A phenylalanine in the long loop near the target's C-terminal end was the most distinctive residue of the site, an aromatic ring lying outside the helices that made up much of the remaining surface. The target was a DUF1993 domain-containing protein from Pseudoruegeria, possibly a single domain of it, and the binder was a helical minibinder of 79 residues.

Target sequence: MSADLHAASVPVYARYIARIPALLARDGAPEALSTRLVPGMLSAGENLHTAQGYVPRALEPLTGTQAPALPEGPHDAPTLLRRSALLSDWLAGITAQHFTDAARSHVTHRAGEADLTQGSETFLLHYALPNFFFHLVAGYSGLRAAGVALSKGDFDGFHSYPSGFAFPGTDRR

Starting binder: MTLLEFFQRFVDPILDMLDKENVDPPALVAALRALEALMGAVQEAGQRGEGVEAVRQNPRYQRAFEEFKREREENRRRS

Predicted starting complex, target first:
């Protein structure tokens, strides 16, 4: 295993899950959650809700722990805030010890209509994190399109990564 | 390539447009489709044990990213 799975996941998920309450604290953001860029796209609220769902989807198989039951809807500010609070508390209890078996194992999961089996590092870095970030950006975009005053700086942690972290098979740093 | 370099190369152009420009719906849709194609390219590369070059060379990603660049240019002219 070329990366510390705890360091690559838990602080990252914790940092970005905390951005959802911060986005929702912006003037007009709760009211903008129903915004869709076009018909057929998820709304801002649906995207943020989906991003939150990717946290247990990643960390339950990697750690063998079980997330608390999350409210399923509606996709509004009170629900998103409750989901973020529950996830933040759960993440705070996850330690490097929880990853000892998962660091050498594979994850079988449903990706669309396919069942995939991937090594734990590949699953985290090439499936779970990309999907999490996609839905965060899509949620941000929906709020931005509705006129909420947001900037790239509202994702400061989005571009901040642990020292020495790298994708598998890339140059070391 | 580090994770930071990966996001700077592939994600930042989309975020820059969303942050710094008055973006109309076609440009926003193109940006999200490019990001979705990027996500798919990353997943395919992971399934094949391939690195960042396979992501960059992914045909669907390249096509979606070129469409994003065209829509971004058109958006700037309309602004």
């Amino acid at each position: 295993m070329s990366a510390d799975l705890h360091a690559a996941s838990v602080p990252v998920y914790a940092r970005y899950i905390a951005r959802i309450p911060a986005l929702l604290a912006r003037d007009g953001a709760p009211e903008a959650l129903s915004t869709r860029l076009v018909p057929g796209m998820l709304s801002a609220g649906e995207n943020l809700h989906t991003a939150q769902g990717y946290v247990p989807r990643a960390l339950e198989p990697l750690t063998g722990t079980q997330a608390p039951a999350l409210p399923e809807g509606p996709h509004d500010a009170p629900t998103l805030l409750r989901r973020s609070a529950l996830l933040s508390d759960w993440l705070a209890g996850i330690t490097a010890q929880h990853f000892t078996d998962a660091a050498r194992s594979h994850v079988t999961h449903r990706a669309g209509e396919a069942d995939l089996t991937q090594g734990s590092e590949t699953f985290l870095l090439h499936y779970a994190l990309p999907n999490f970030f996609f839905h965060l950006v899509a949620g941000y975009s929906g709020l931005r399109a509705a006129g909420v005053a947001l900037s790239k700086g509202d994702f400061d942690g989005f571009h901040s990564y642990p020292s020495g972290f790298a994708f598998p098979g890339t140059d070391r740093r | 390539m580090t994770l930071l370099e990966f996001f700077q190369r592939f994600v930042d152009p989309i975020l820059d447009m969303l942050d710094k420009e008055n973006v109309d719906p076609p440009a926003l849709v193109a940006a999200l489709r490019a990001l979705e194609a990027l996500m798919g390219a990353v997943q395919e590369a992971g399934q094949r044990g391939e690195g960042v070059e396979a992501v960059r060379q992914n045909p669907r990603y390249q096509r979606a990213f070129e469409e994003f660049k065209r829509e971004r240019e058109e958006n700037r002219r309309r602004s």

The structures and outcomes described here were all computed rather than measured, so any effect on binding is at best a plausible prediction. Each variant was built on the current lead, the best design up to that point, and compared with it. The first lead was the starting design, which could not be placed on the target with confidence.

## Variant 1: G46N

G46N, in the binder's second helix, ranked lower than the starting design and was dropped. Asparagine added a polar amide where glycine had no side chain. Neither design had a reliable position on the target, so no contact could account for the decline.

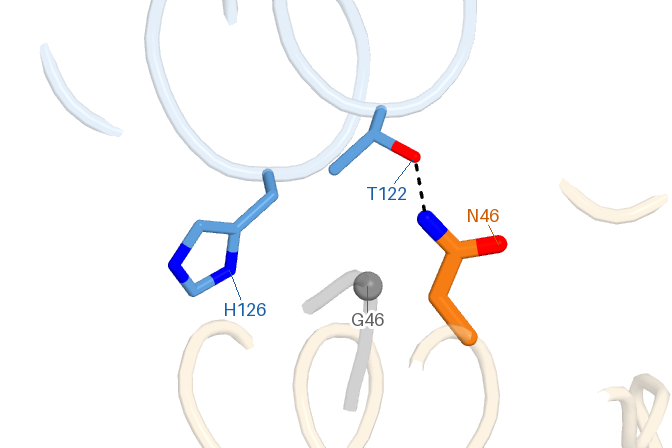
G46N is shown near the target's Thr122 and His126, with the old residue in gray, the new one in orange and target residues in blue. Dashes in these pictures mark polar contacts in a single prediction; the discussion ignores those that don't recur across predictions.

## Variant 2: Q43L

The change Q43L also ranked lower. It replaced a hydrogen-bonding side chain on the second helix with a purely hydrophobic one. Leucine can help where a nonpolar surface awaits it, but the binder's placement remained uncertain and the cause of the setback could not be traced.

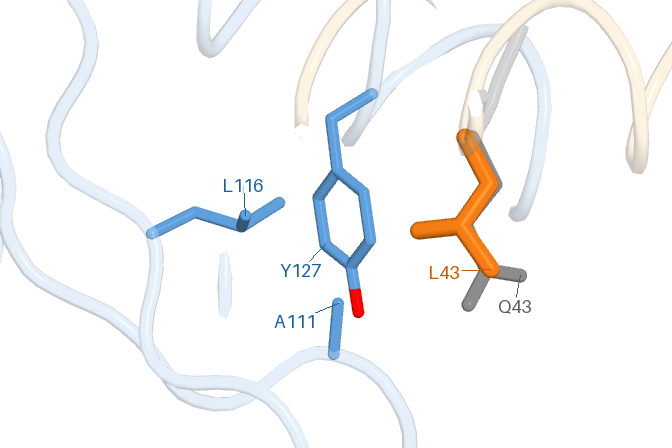
Q43L appears with the target's Ala111, Leu116 and Tyr127, the old binder laid onto the new pose.

## Variant 3: L35I

With L35I the ranking stayed about level. This second-helix change kept the size and hydrophobicity of the side chain while moving its branch closer to the backbone. No dependable pose emerged, and the starting design remained the current lead.

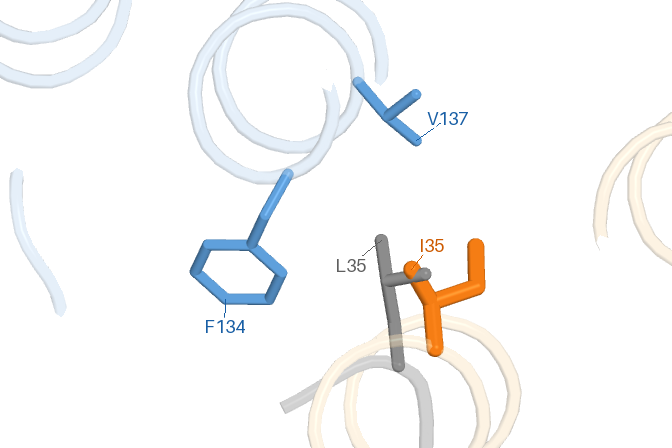
L35I is drawn beside the target's Phe134 and Val137.

## Variant 4: L3Y

L3Y, near the beginning of the first helix, ranked about the same as the current lead. The binder could now be placed, with its Tyr3 resting against the target's Leu125. An aromatic ring is a reasonable partner for leucine, but the contact brought no clear advantage and the change was not kept.

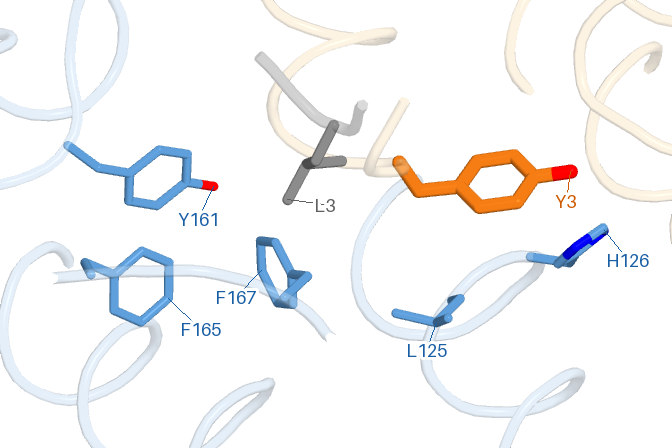
L3Y is shown among the target's Leu125, His126, Tyr161, Phe165 and Phe167.

## Variant 5: D19Y

The variant carrying D19Y ranked lower. A small, negatively charged side chain on the first helix had become a large neutral ring. Either the lost charge or the added bulk might have mattered, but with both designs lacking a trustworthy pose, the two could not be told apart.

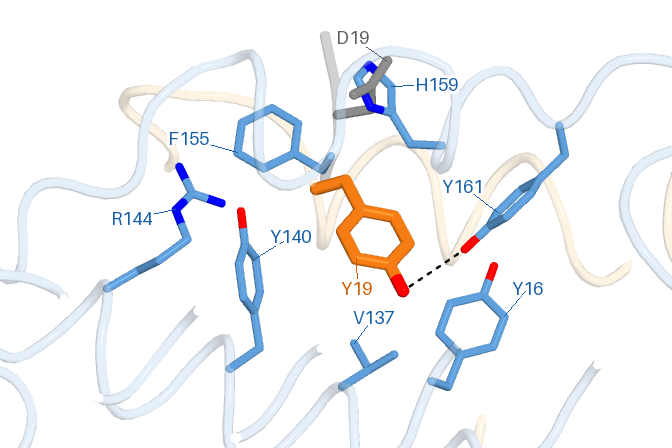
D19Y appears with target residues including Tyr140, Arg144 and Phe155, the old binder laid onto the new pose.

## Variant 6: F65L

F65L made no real difference to the ranking. The smaller, nonaromatic Leu65, in the binder's fourth helix, formed no consistent contact with the target. Phenylalanine was retained.

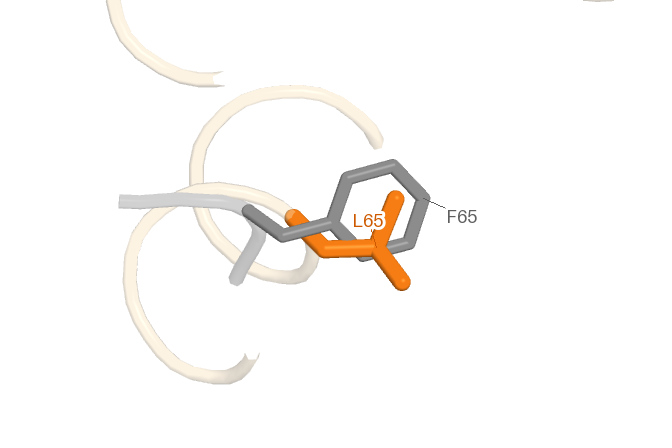
F65L is shown with no target residue close enough to be drawn.

## Variant 7: K69E

K69E ranked higher and became the current lead. The binder now had a defined pose, although its Glu69, on the fourth helix, made no lasting contact with the target. Reversing the charge may have altered interactions within the binder or its longer-range electrostatics with the target. The contacts themselves did not explain the gain.

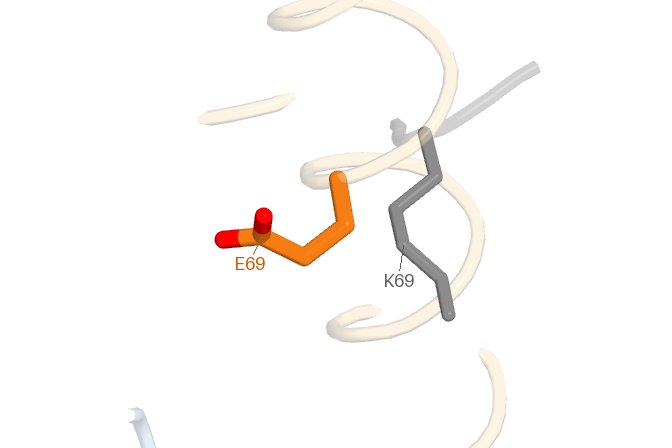
K69E is shown alone, with no target residue near enough to draw.

## Variant 8: F65M

Added to K69E, F65M ranked far higher and was carried forward. Neither phenylalanine nor methionine at this position held a steady contact with the target, yet the pose shifted. The binder's Leu4 settled on the target's Pro130, its Leu18 met Ser141, and its Lys20 backbone formed a hydrogen bond to Arg144. On the second helix, Leu32 left the target's Met41, and the backbones of Val42 and Gly46 lost their hydrogen bonds to His126.

Contacts had thus moved toward the first helix. The flexible, unbranched methionine may have let the binder's helices pack differently, changing the face they presented.

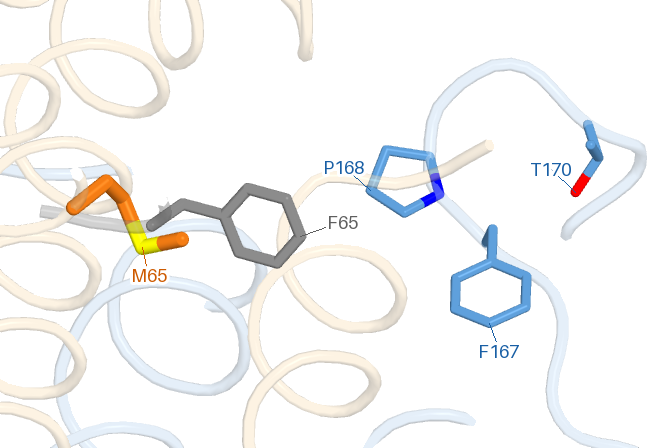
F65M is drawn with the target's Phe167, Pro168 and Thr170.

## Variant 9: M65L

M65L ranked far lower, so methionine stayed. Position 65 again made no regular contact, and the differences lay elsewhere. The binder's Leu4 and Phe7 came off the target's Pro130, and its Ile14 came off Val137. Instead, Leu3 and Leu4 met the target's Phe167 and Phe165, and Leu32 returned to Met41. In this background, leucine apparently could not support the same seating of the first helix.

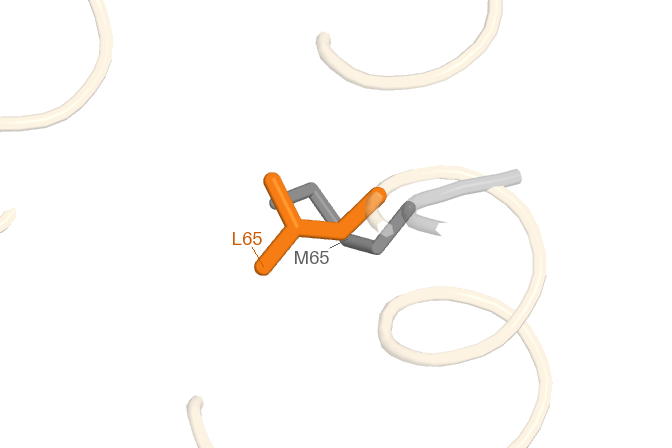
M65L is shown with no target residue within drawing distance.

## Variant 10: E21N

A large fall in rank followed E21N, in the loop after the binder's first helix. Both the old and the new side chain only grazed the target's Arg144, but the pose moved. The binder's Leu4 and Phe7 lost Pro130, its Leu3 traded His126 for Leu125 and Leu129, and its Leu15 reached Val137. Removing a negative charge near an arginine may have contributed, though so faint a contact was little evidence for it. Glu21 was kept.

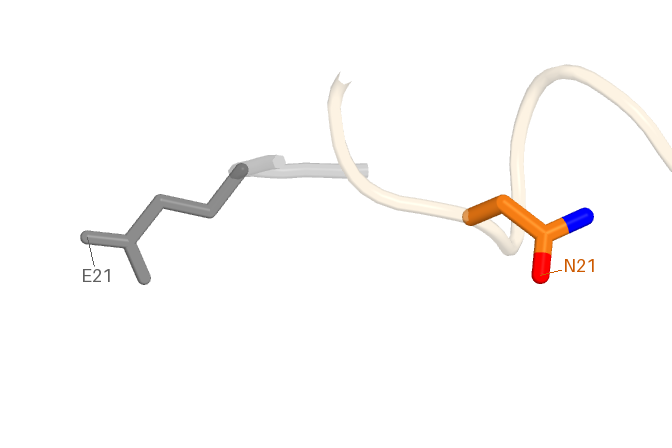
E21N appears with the old binder laid onto the new pose and no target residue close enough to draw.

## Variant 11: F6Y

F6Y ranked roughly level with the current lead and was not adopted. Neither ring at this first-helix position touched the target consistently. The added hydroxyl seemed to be tolerated without finding a useful partner.

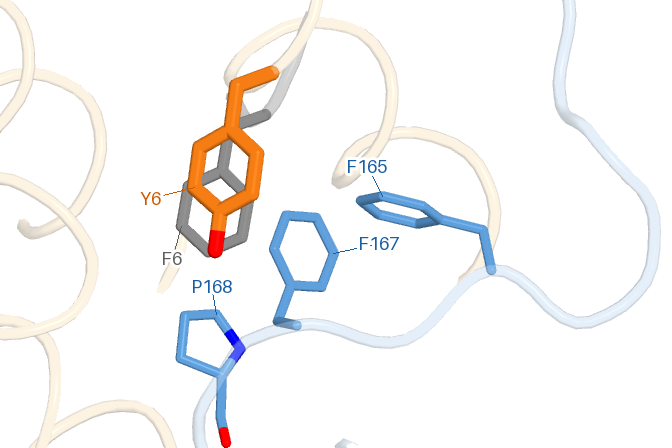
F6Y is shown near the target's Phe165, Phe167 and Pro168.

## Variant 12: L18I

The change L18I sent the design far lower in rank. The binder's Leu18 had packed against the target's Tyr140, Ser141 and Arg144 while its backbone hydrogen-bonded to Arg144. Isoleucine kept the backbone bond but lost the packing. As the pose shifted, the binder's Leu3 left His126 and its Leu4 and Phe7 left Pro130. New contacts from Leu15, Asp19 and Leu32, to the target's Val137, Ser151 and Leu37 respectively, did not compensate.

Since the two side chains are isomers, shape was the likely cause. Isoleucine branches next to the backbone and may have been unable to reach the same surface. Leucine stayed.

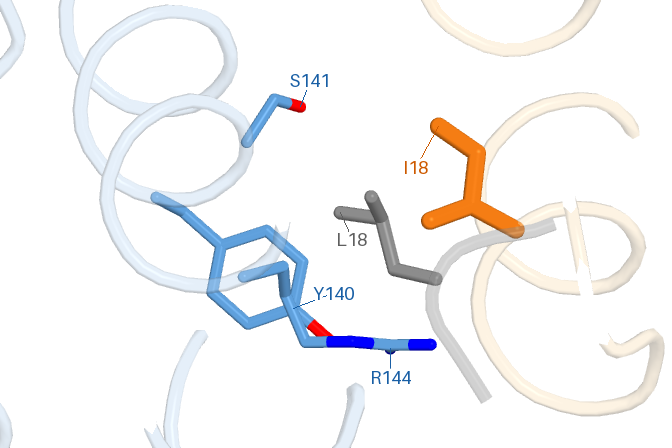
L18I is drawn against the target's Tyr140, Ser141 and Arg144.

## Variant 13: R33T

R33T, on the second helix, ranked far lower as well. The binder's Arg33 had only brushed the target's Val38 and Met41, and threonine made no stable contact. The pose shifted, undoing the gains seen with F65M: Leu4 on the target's Pro130, Leu18 on Ser141 and the Lys20 backbone bond to Arg144. The binder's Leu15 met Val137, and its Val42 backbone again bonded to His126.

The light touch of Arg33 hardly explained so large an effect. Threonine favors helices less than arginine does, which may have disturbed the binder itself. The change was discarded.

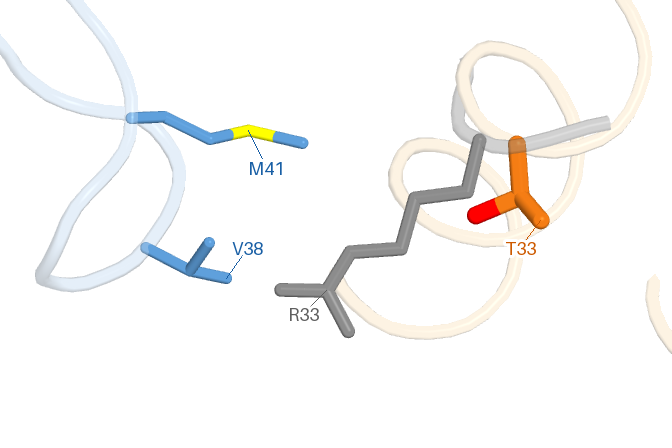
R33T is shown beside the target's Val38 and Met41.

## Variant 14: F7Q

With F7Q the design ranked far lower than the current lead. The binder's Phe7 had packed on the target's Pro130, and with glutamine there the binder could no longer be placed reliably. An aromatic face fits well against a proline ring, and a flexible polar amide is a poor substitute. Phe7, which was retained, probably helped anchor the first helix and may also have supported the binder's fold.

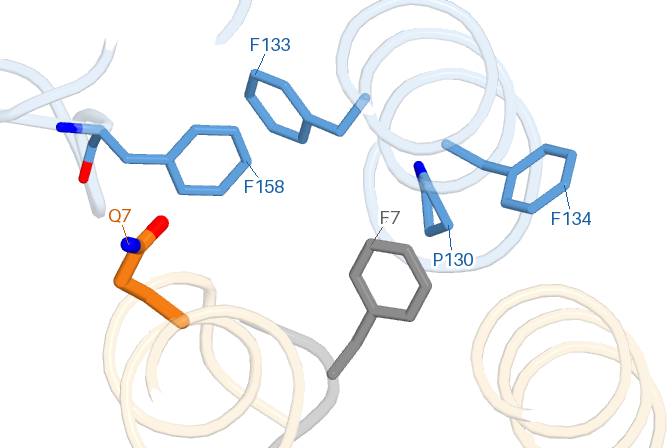
F7Q appears with the target's Pro130, Phe133, Phe134 and Phe158, the variant laid onto the earlier design's pose.

## Variant 15: P13A

P13A ranked higher, joining K69E and F65M in the current lead. The binder's Pro13, within the first helix, had made no persistent contact, whereas Ala13 packed on the target's Phe167. The pose shifted too. The binder's Val11 reached Phe155, and its Asp19 formed a salt bridge with Arg144 and packed on Ser151. In exchange, Ile14 left the target's Val137, Leu18 left Ser141, and the Lys20 backbone bond to Arg144 was lost.

Proline lacks the backbone NH needed for a helical hydrogen bond and tends to bend a helix. Alanine probably allowed a more regular helix while offering a methyl group to the target's aromatic ring.

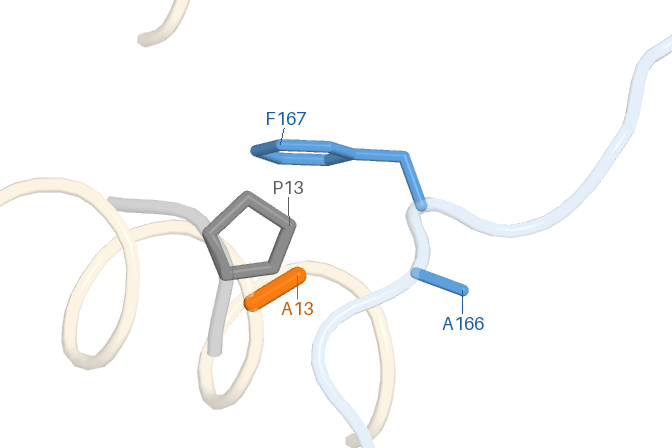
P13A is drawn with the target's Ala166 and Phe167.

## Variant 16: F10M

The ranking was essentially unchanged by F10M. The binder's Phe10 had packed on the target's Phe167 and Pro168, and methionine maintained neither contact. The binder's Val11 also lost Phe155, while its Leu32 gained Val137 and Ser141. These gains may have offset the losses, suggesting that the ring at position 10 was dispensable. With no advantage to the change, Phe10 stayed.

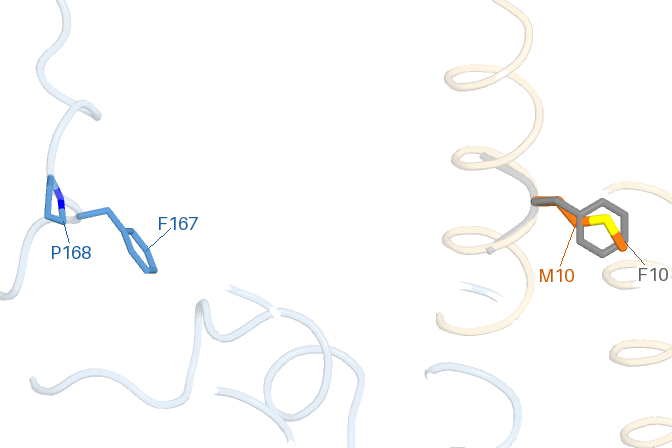
F10M is shown next to the target's Phe167 and Pro168.

## Variant 17: L18Y

L18Y ranked about even with the current lead. Like leucine, the binder's Tyr18 packed on the target's Tyr140 and Arg144 and kept the backbone bond to Arg144. It also packed against Ser141 and formed a hydrogen bond to it. The binder's Leu28 moved from Ser141 to Ala145, its Leu32 gained Val137 and Ser141, and its Val11 lost Phe155.

Tyrosine, like leucine and unlike isoleucine, is unbranched at the carbon next to the backbone, which may be why it was accommodated. Its extra hydrogen bond yielded no net benefit, and leucine was kept.

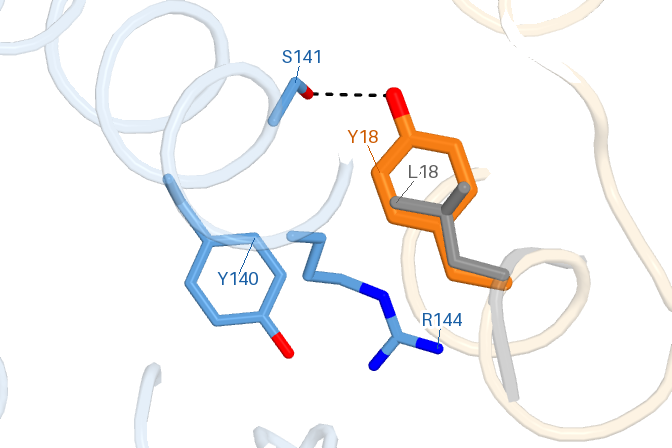
L18Y is drawn against the target's Tyr140, Ser141 and Arg144.

## Variant 18: M65L

Made in the design containing P13A, M65L ranked about the same and was not adopted. The binder's Met65 had lightly touched the target's Pro168. Leucine made no steady contact, and the binder's Leu32 gained Val137.

The same change had been very costly in variant 9, and the two backgrounds differed only by P13A. With a more regular first helix, the pose may have depended less on the side chain at position 65.

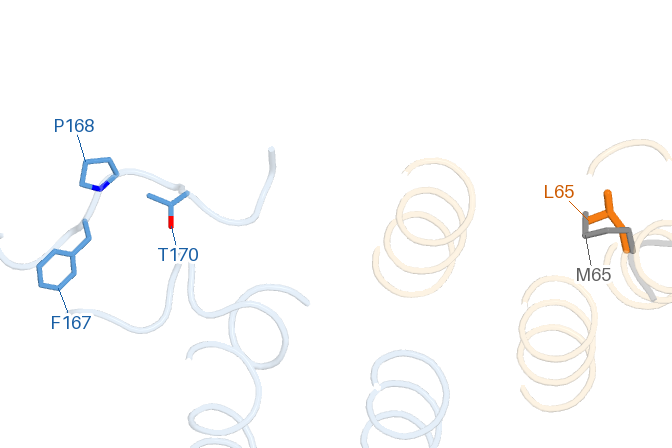
M65L is shown with the target's Phe167, Pro168 and Thr170.

## What the predictions favored

The best design was variant 15, carrying P13A/F65M/K69E. It ranked far higher than the starting design, and its interface was predicted with confidence.

Final binder: MTLLEFFQRFVDAILDMLDKENVDPPALVAALRALEALMGAVQEAGQRGEGVEAVRQNPRYQRAMEEFEREREENRRRS

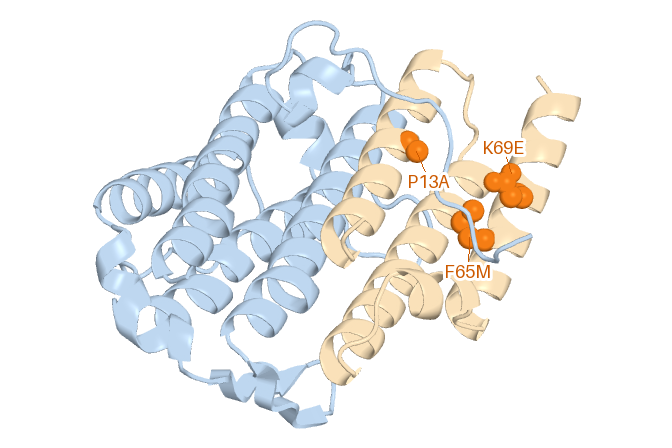
The whole final complex is shown with the target in pale blue, the binder in pale orange and the side chains that differ from the start as orange spheres.

The predictions favored a continuous hydrophobic face on the binder's first helix. At one end, Leu3 lay on the target's His126, and Leu4 and the aromatic Phe7 covered Pro130. Every variant that pulled Leu4 off this proline ranked far lower. Farther along, the aliphatic Val11 and Leu15 met the target's Phe155. The target's Phe167 gathered the binder's Phe10, Ala13, Ile14 and Met17, together with Phe68 and Arg72 from the fourth helix.

Near the other end of the first helix, the modelled interface paired acidic side chains with the target's basic ones, Asp16 with Lys152 and Asp19 with Arg144. Beside them, binder position 18 suited leucine or tyrosine, both able to reach the target's Tyr140 and Arg144. The second helix supplied more nonpolar packing, with Leu28, Val29 and Leu32 over the target's Leu37 to Met41 loop, and Leu35 and Met39 on Phe134. Polar contacts completed the site, including the binder's Gln47 with Gln118 and its Glu53 with Arg172. Most of these pairings were seen in the model without being tested individually.

The predictions also favored methionine at binder position 65, or leucine once Ala13 was present, and glutamate at 69, though these residues made little or no contact with the target. They argued against proline at 13, glutamine in place of the ring at 7, isoleucine at 18, and replacing the peripheral Glu21 and Arg33 with asparagine and threonine.